# Designing a minibinder against a Nocardioides DUF6907 protein

A histidine sits in a loop of this target, with acidic residues close by on either side. The target is a DUF6907 domain-containing protein from Nocardioides, possibly just one domain of it, and the binder was a helical miniprotein of 90 residues. Every structure and binding outcome described here was computed, not measured.

Target sequence: MGSRHGQHDPAHAPTWLTAPCPPWCTRSHREQDHPEDRRHQDDGTVVPVVLGRVEPGRLGYLAQAGEVVVQRIRDLPPGAPTWLVIAESERARTPLVLSEESAARLRSALPEPT

Starting binder: DRRYKLLNEARSEVKELIEEFERRAGGDEELLSLAAGFEYLARKYFPKFKDFFYRLIEAAEGASEEELRRYVEEFMEFIRRLYERILRQR

Predicted starting complex, target first:
């Protein structure tokens, strides 16, 4: 199986990191990391979007430029699922958190533009 | 090492802000959604701050405790401004 350890420094991998980092993880893993910080995470992909907004008293959607961030997160235990966390960057709201499998189903459900 | 205490203090302060936002939201569903949004952003930004904090310590000369204090203060100011901006987002 793949042999990545820590942040590409296997001789100095922290003792709590028992499996190699996924290739997408950009976190620096250090022995001194607080247990709450010990997880794999990328920097997120920023996707420029046009959001449709509903306003009271209007029919249809109002177009609003915005950004969506898609971020991968995985907890440490081997076999832990990878989550995709999807959020608007300018409107703080509860993020949509999907397993990789559900994100793949969502991607497959998107129609091709006409 | 006293420098790592600064990092742990910042983590604790971020956690306190997350909990305060949740308490302020109470049962208001809109404010609870904003609180979840703040928590998401804080949990997105803190790891980047932590990674750079380590780089500052590990640089050839290493950052002094005072330089690290200033960096922590700048990060916490950014987080507190984010907290207040989100509260006003309505």
């Amino acid at each position: 199986m793949g042999s990545r350890h820590g942040q590409h420094d296997p001789a100095h991998a922290p003792t709590w990191l028992t499996a190699p980092c996924p290739p997408w993880c950009t976190r620096s893993h250090r022995e001194q990391d607080h247990p709450e910080d010990r997880r794999h995470q990328d920097d997120g992909t920023v996707v420029p979007v046009v959001l449709g907004r509903v306003e009271p008293g209007r029919l249809g959607y109002l177009a609003q430029a915005g950004e969506v961030v898609v971020q991968r997160i995985r907890d440490l235990p081997p076999g832990a699922p990878t989550w995709l966390v999807i959020a608007e960057s300018e409107r703080a709201r509860t993020p949509l958190v999907l397993s990789e499998e559900s994100a793949a189903r969502l991607r497959s459900a998107l129609p091709e533009p006409t | 090492d006293r420098r790592y205490k600064l990092l742990n203090e910042a983590r604790s302060e971020v956690k306190e802000l997350i909990e305060e936002f949740e308490r302020r939201a109470g049962g208001d569903e809109e404010l609870l959604s904003l609180a979840a949004g703040f928590e998401y952003l804080a949990r997105k930004y803190f790891p980047k701050f932590k990674d750079f904090f380590y780089r500052l310590i590990e640089a050839a000369e290493g950052a002094s405790e005072e330089e690290l204090r200033r960096y922590v203060e700048e990060f916490m100011e950014f987080i507190r401004r984010l907290y207040e901006r989100i509260l006003r987002q309505r």

Each mutant was built on the best design so far, called the template, and compared with it.

## 1. Y54R

Y54, on the binder's second helix, lay against target R30 and D33 and hydrogen-bonded to D33. The Y54R variant was predicted to be severely detrimental and was dropped. It could not be placed reliably on the target. Arginine might have paired with D33, but losing the ring and adding positive charge beside R30 probably cost more.

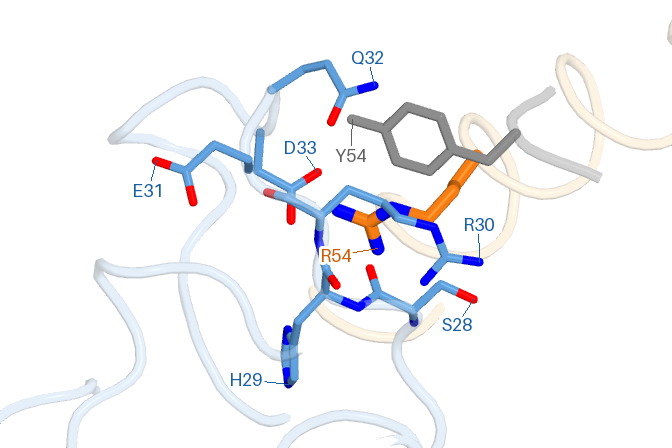
Y54R laid onto the earlier design's pose, with the old side chain gray, the new one orange and target residues, including R30 and D33, blue. Dashes in these pictures mark polar contacts in a single prediction; the text goes by what most predictions agree on, which may be fewer bonds.

## 2. G37L and E58Y

On the same helix, binder G37 grazed target A92, R93 and T94, while E58 formed a salt bridge with target R30. Together, the mutations were a large predicted loss for binding, and the template stayed. No trustworthy bound structure emerged. Leucine may have crowded the target loop, though the change at 58 could also have been responsible.

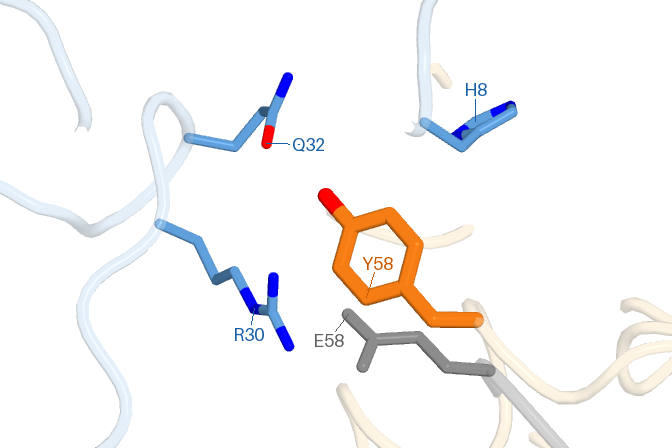
E58Y near target H8, R30 and Q32.

## 3. K44F

Binder K44, midway along the second helix, only brushed target Q41, V69 and Q71. K44F was predicted to stabilize binding and became the template.

The phenylalanine packed against V69 and Q71 on the target's strands. Nearby, binder Y40 gained a hydrogen bond to Q71, and binder L41 reached target S89. A broad nonpolar ring probably suited the exposed valine better than a flexible, charged lysine.

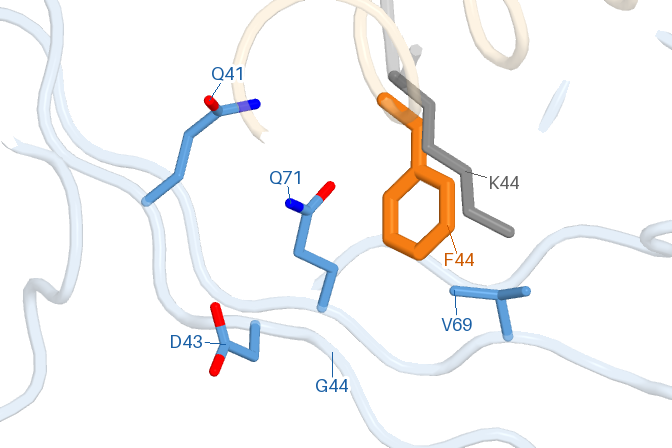
K44F with target Q41, V69 and Q71.

## 4. L41W and P47S

Binder L41 rested on target S89, and P47, further along the helix, made glancing contact with target R27 and Q41. With both mutations, the modelled hold on the target tightened, and this mutant became the template.

The tryptophan spread across target V69, A87, E88 and S89 and hydrogen-bonded to the E88 backbone, using both its large face and its ring NH. The serine hydrogen-bonded to target Q41, and removing a proline may also have eased the helix. Either mutation could have supplied the gain.

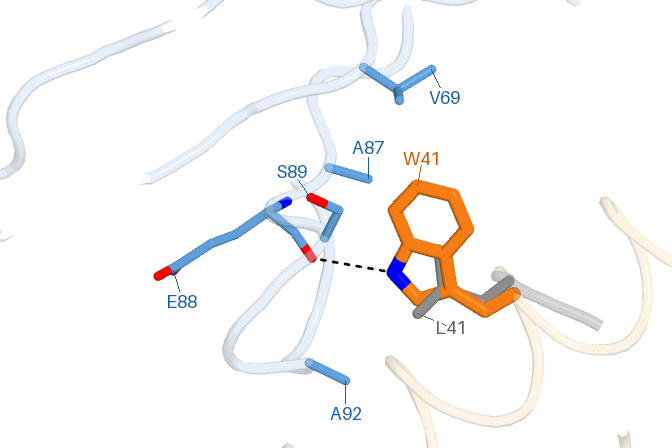
L41W with target V69, A87, E88 and S89.

## 5. F46W and E58T

Binder F46 hardly touched target D37, while E58 still paired with target R30. The double mutant's predicted interface was about as good as the template's, so it was not kept.

W46 hydrogen-bonded to D37, T58 lost the salt bridge, and binder R11 lost some contact with target H34 and E36. Either these effects offset each other or none mattered much.

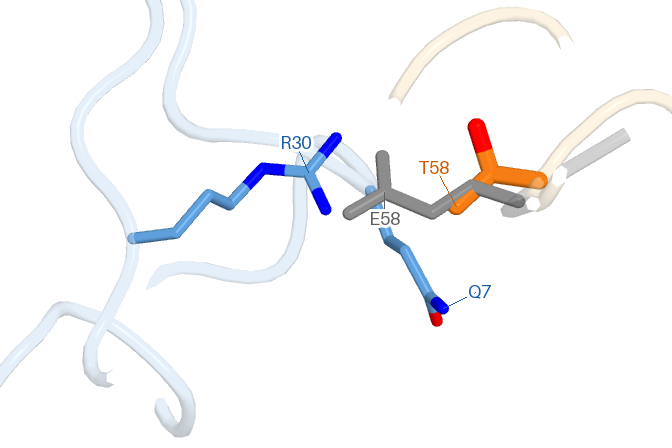
E58T near target Q7 and R30.

## 6. F46Y

This mutant added a hydroxyl to binder F46, on the fringe of target D37. The predicted effect was inconsequential, and the template stood. Tyrosine also only skimmed D37, so its hydroxyl apparently found no useful partner.

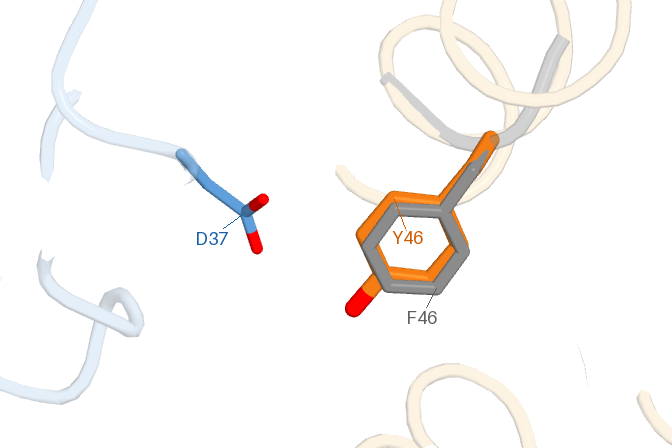
F46Y beside target D37.

## 7. R11T and W41I

R11, on the binder's first helix, hydrogen-bonded to target H34 and formed salt bridges with E36 and D37. Binder W41 covered target V69 and A87 through S89. Replacing both was a major predicted loss for binding, and the mutant was discarded.

T11 kept only packing against H34, and I41 only against S89. The shorter side chains gave up charge pairing at one site and broad coverage at the other, and their shares of the loss could not be separated.

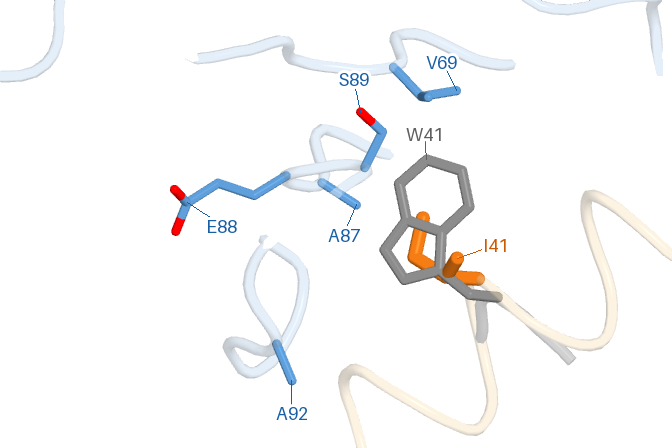
W41I with target V69, A87, E88 and S89.

## 8. D51W and R90E

Binder D51 formed a salt bridge with target R27 and hydrogen-bonded to the S28 backbone. R90, the binder's last residue, had no consistent partner. The pair was predicted to destabilize binding and was not carried forward.

W51 merely grazed target T26 and S28, and neighboring binder K50 lost its own bond to S28. E90 on the binder gained a backbone hydrogen bond with target R91. Losing an aspartate well matched to a basic loop was the likelier cause, though it was not tested alone.

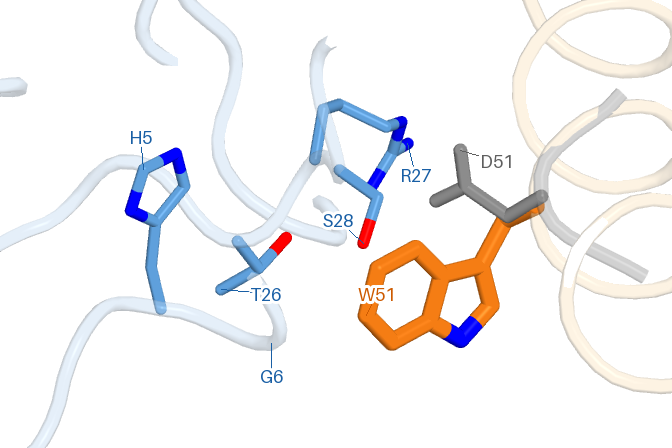
D51W near target T26, R27 and S28.

## 9. L34F and A36W

Early in the binder's second helix, L34 brushed target A92 and A36 sat against target T94. With aromatics at both positions, the modelled hold was neither tighter nor looser, and the template remained.

F34 packed on target R93, W36 stayed on T94, and binder E30 formed a salt bridge with R93. This edge seemed to have room for bulk, but the added contacts brought no clear benefit.

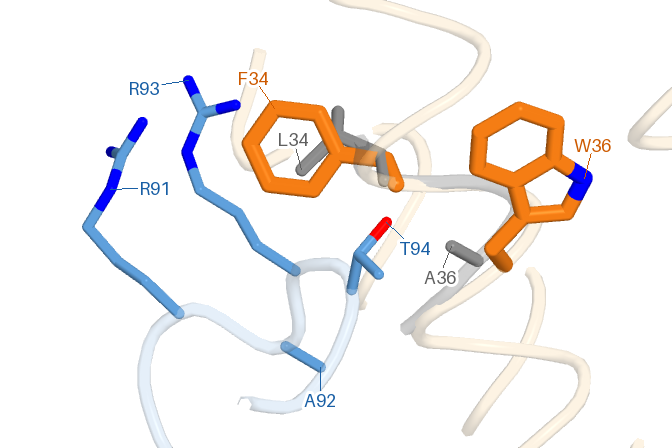
A36W and L34F beside target A92, R93 and T94.

## 10. Y4H and G37Q

Y4, on the binder's first helix, packed against and hydrogen-bonded to target Q32. Binder G37 lay close to target A92 through T94. The mutant's predicted interface was far worse than the template's, and it was set aside.

H4 preserved both interactions with Q32. The new glutamine pressed on A92, while binder S33 lost its backbone hydrogen bond with T94 and W41 lost its packing on target E88. As in mutant 2, a side chain at binder position 37 may have pushed the loop away, but neither mutant isolated that change.

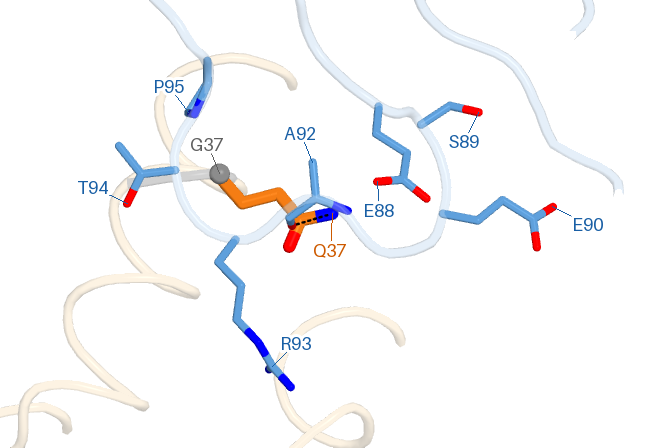
G37Q beside target A92, R93 and T94.

## 11. F44L and Q89A

Binder F44 packed on target V69 and Q71. Q89, on the third helix, lay against target R91 and hydrogen-bonded to the A92 backbone. This variant was predicted to be detrimental and was dropped.

L44 made only faint contact with target Q41 and Q71, and the alanine barely reached R91. Leucine's poorer coverage fit the idea that position 44 favored a ring, although the lost glutamine bond may also have contributed.

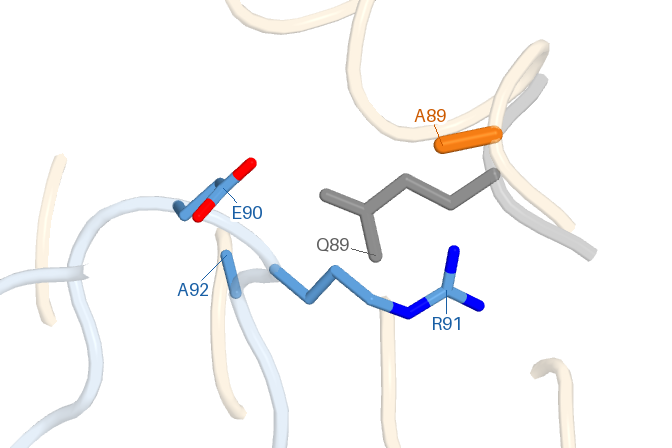
Q89A near target E90, R91 and A92.

## 12. F46W

Here binder F46, at the edge of target D37, became tryptophan with no accompanying mutation. F46W was predicted to be binding-neutral, leaving the template in place.

The ring again hydrogen-bonded to D37, and binder R11 again lost contacts with H34 and E36, possibly an even trade. Since mutant 5 had fared similarly, the salt bridge from binder E58 appeared dispensable.

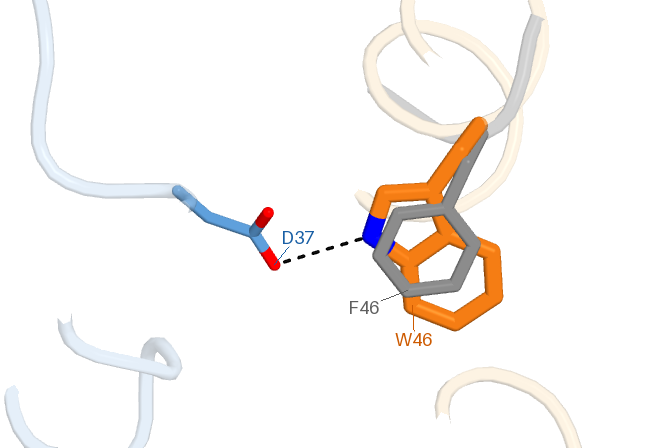
F46W beside target D37.

## 13. S33A

Binder S33 hydrogen-bonded to target T94 through both its hydroxyl and its backbone. The computed verdict on S33A was neutral for binding, and it was not adopted. Alanine kept the bond between the two backbones, suggesting that the hydroxyl added little to this close approach.

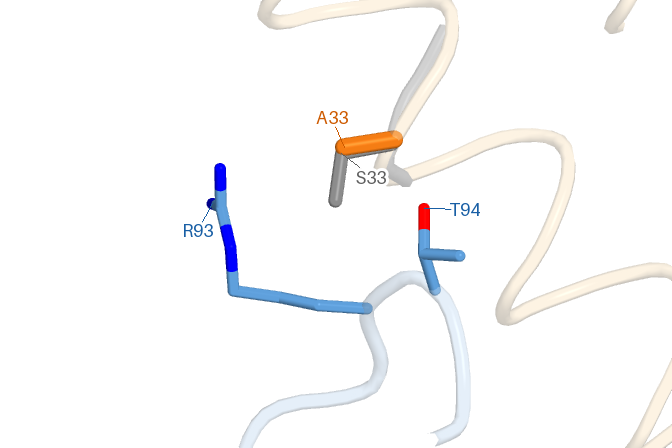
S33A near target R93 and T94.

## 14. Y40Q

Binder Y40 lay across target V85, A87 and P95 and hydrogen-bonded to Q71. Y40Q loosened the predicted hold, so tyrosine stayed. Glutamine touched only P95. Although able to form hydrogen bonds, it lost the link to Q71, and it probably lacked the breadth to cover this nonpolar patch.

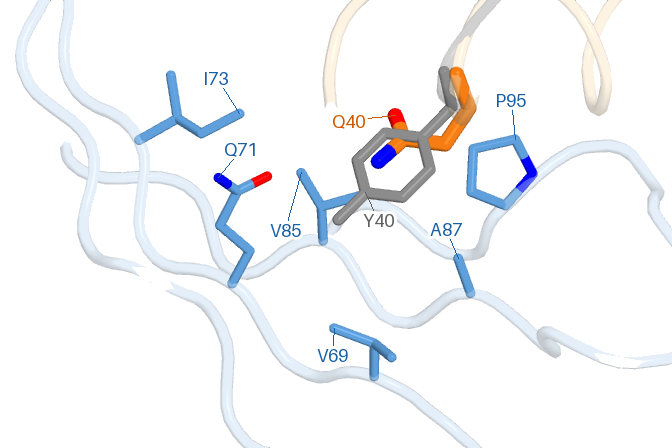
Y40Q with target Q71, V85, A87 and P95.

## 15. Y40T

The same binder tyrosine, spanning target Q71, V85, A87 and P95, was changed to threonine. The predicted interface was much worse than the template's, and the mutant was rejected.

Threonine also kept only P95, and binder R43 and R85 lost hydrogen bonds to the target backbone. Its shorter reach and poorer fit to a helix may explain why it fared worse than glutamine.

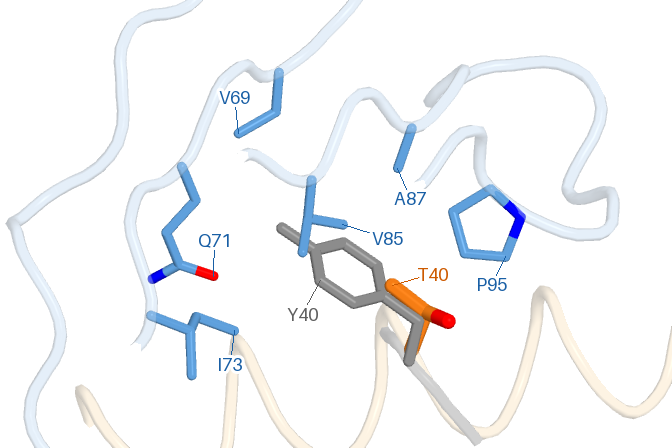
Y40T with target Q71, V85, A87 and P95.

## 16. R11Y and W41L

Binder R11 engaged target H34, E36 and D37, while W41 spanned target V69 and A87 through S89. The variant was predicted to be detrimental and was not kept.

Y11 packed on H34 and E36 and hydrogen-bonded to E36, but could form no salt bridges. L41 touched only S89. Tyrosine's extra contacts might explain the milder loss than in mutant 7, though both positions again changed together.

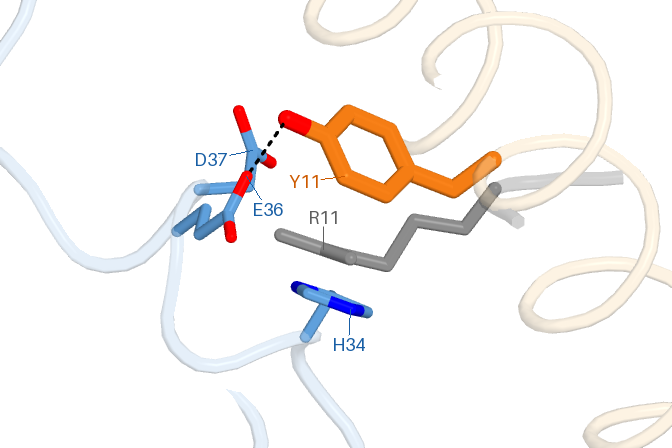
R11Y with target H34, E36 and D37.

## What the target wants

The best design was mutant 4, carrying K44F, L41W and P47S. It was predicted to bind far better than the starting binder, with a confidently modelled interface.

Final binder: DRRYKLLNEARSEVKELIEEFERRAGGDEELLSLAAGFEYWARFYFSKFKDFFYRLIEAAEGASEEELRRYVEEFMEFIRRLYERILRQR

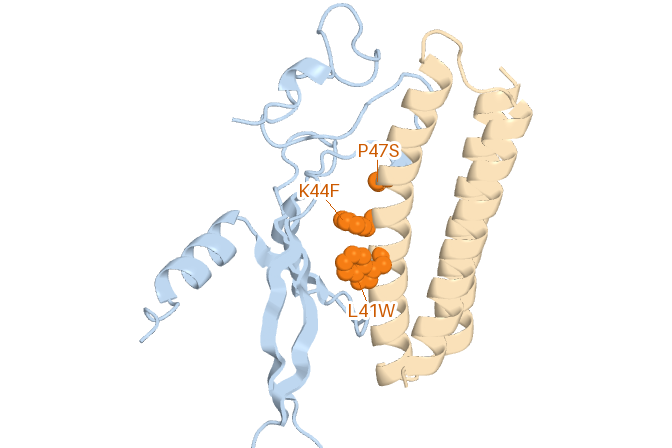
The final complex, with the target pale blue, the binder pale orange and side chains that differ from the start shown as orange spheres.

The predictions favored an aromatic cluster on the binder's second helix: Y40 over target V85, A87 and P95, W41 over V69 and A87 through S89, and F44 over V69 and Q71. They also favored binder Y54 beside target R30 and D33. Single mutations supported Y40, F44 and Y54, while the case for W41 rested on double mutants.

Around that core, the preferred models matched charges, with binder R11 facing target E36 and D37, and binder D51 facing target R27. They also kept binder S47 bonded to target Q41 and Q89 to the target's A92 backbone, though none of these positions was tested alone. Binder positions 33, 34, 36, 46 and 58 tolerated some change without predicted gain.

The predictions argued against shrinking the aromatic cluster, placing arginine at binder position 54 and, more tentatively, putting a bulky side chain in place of binder G37.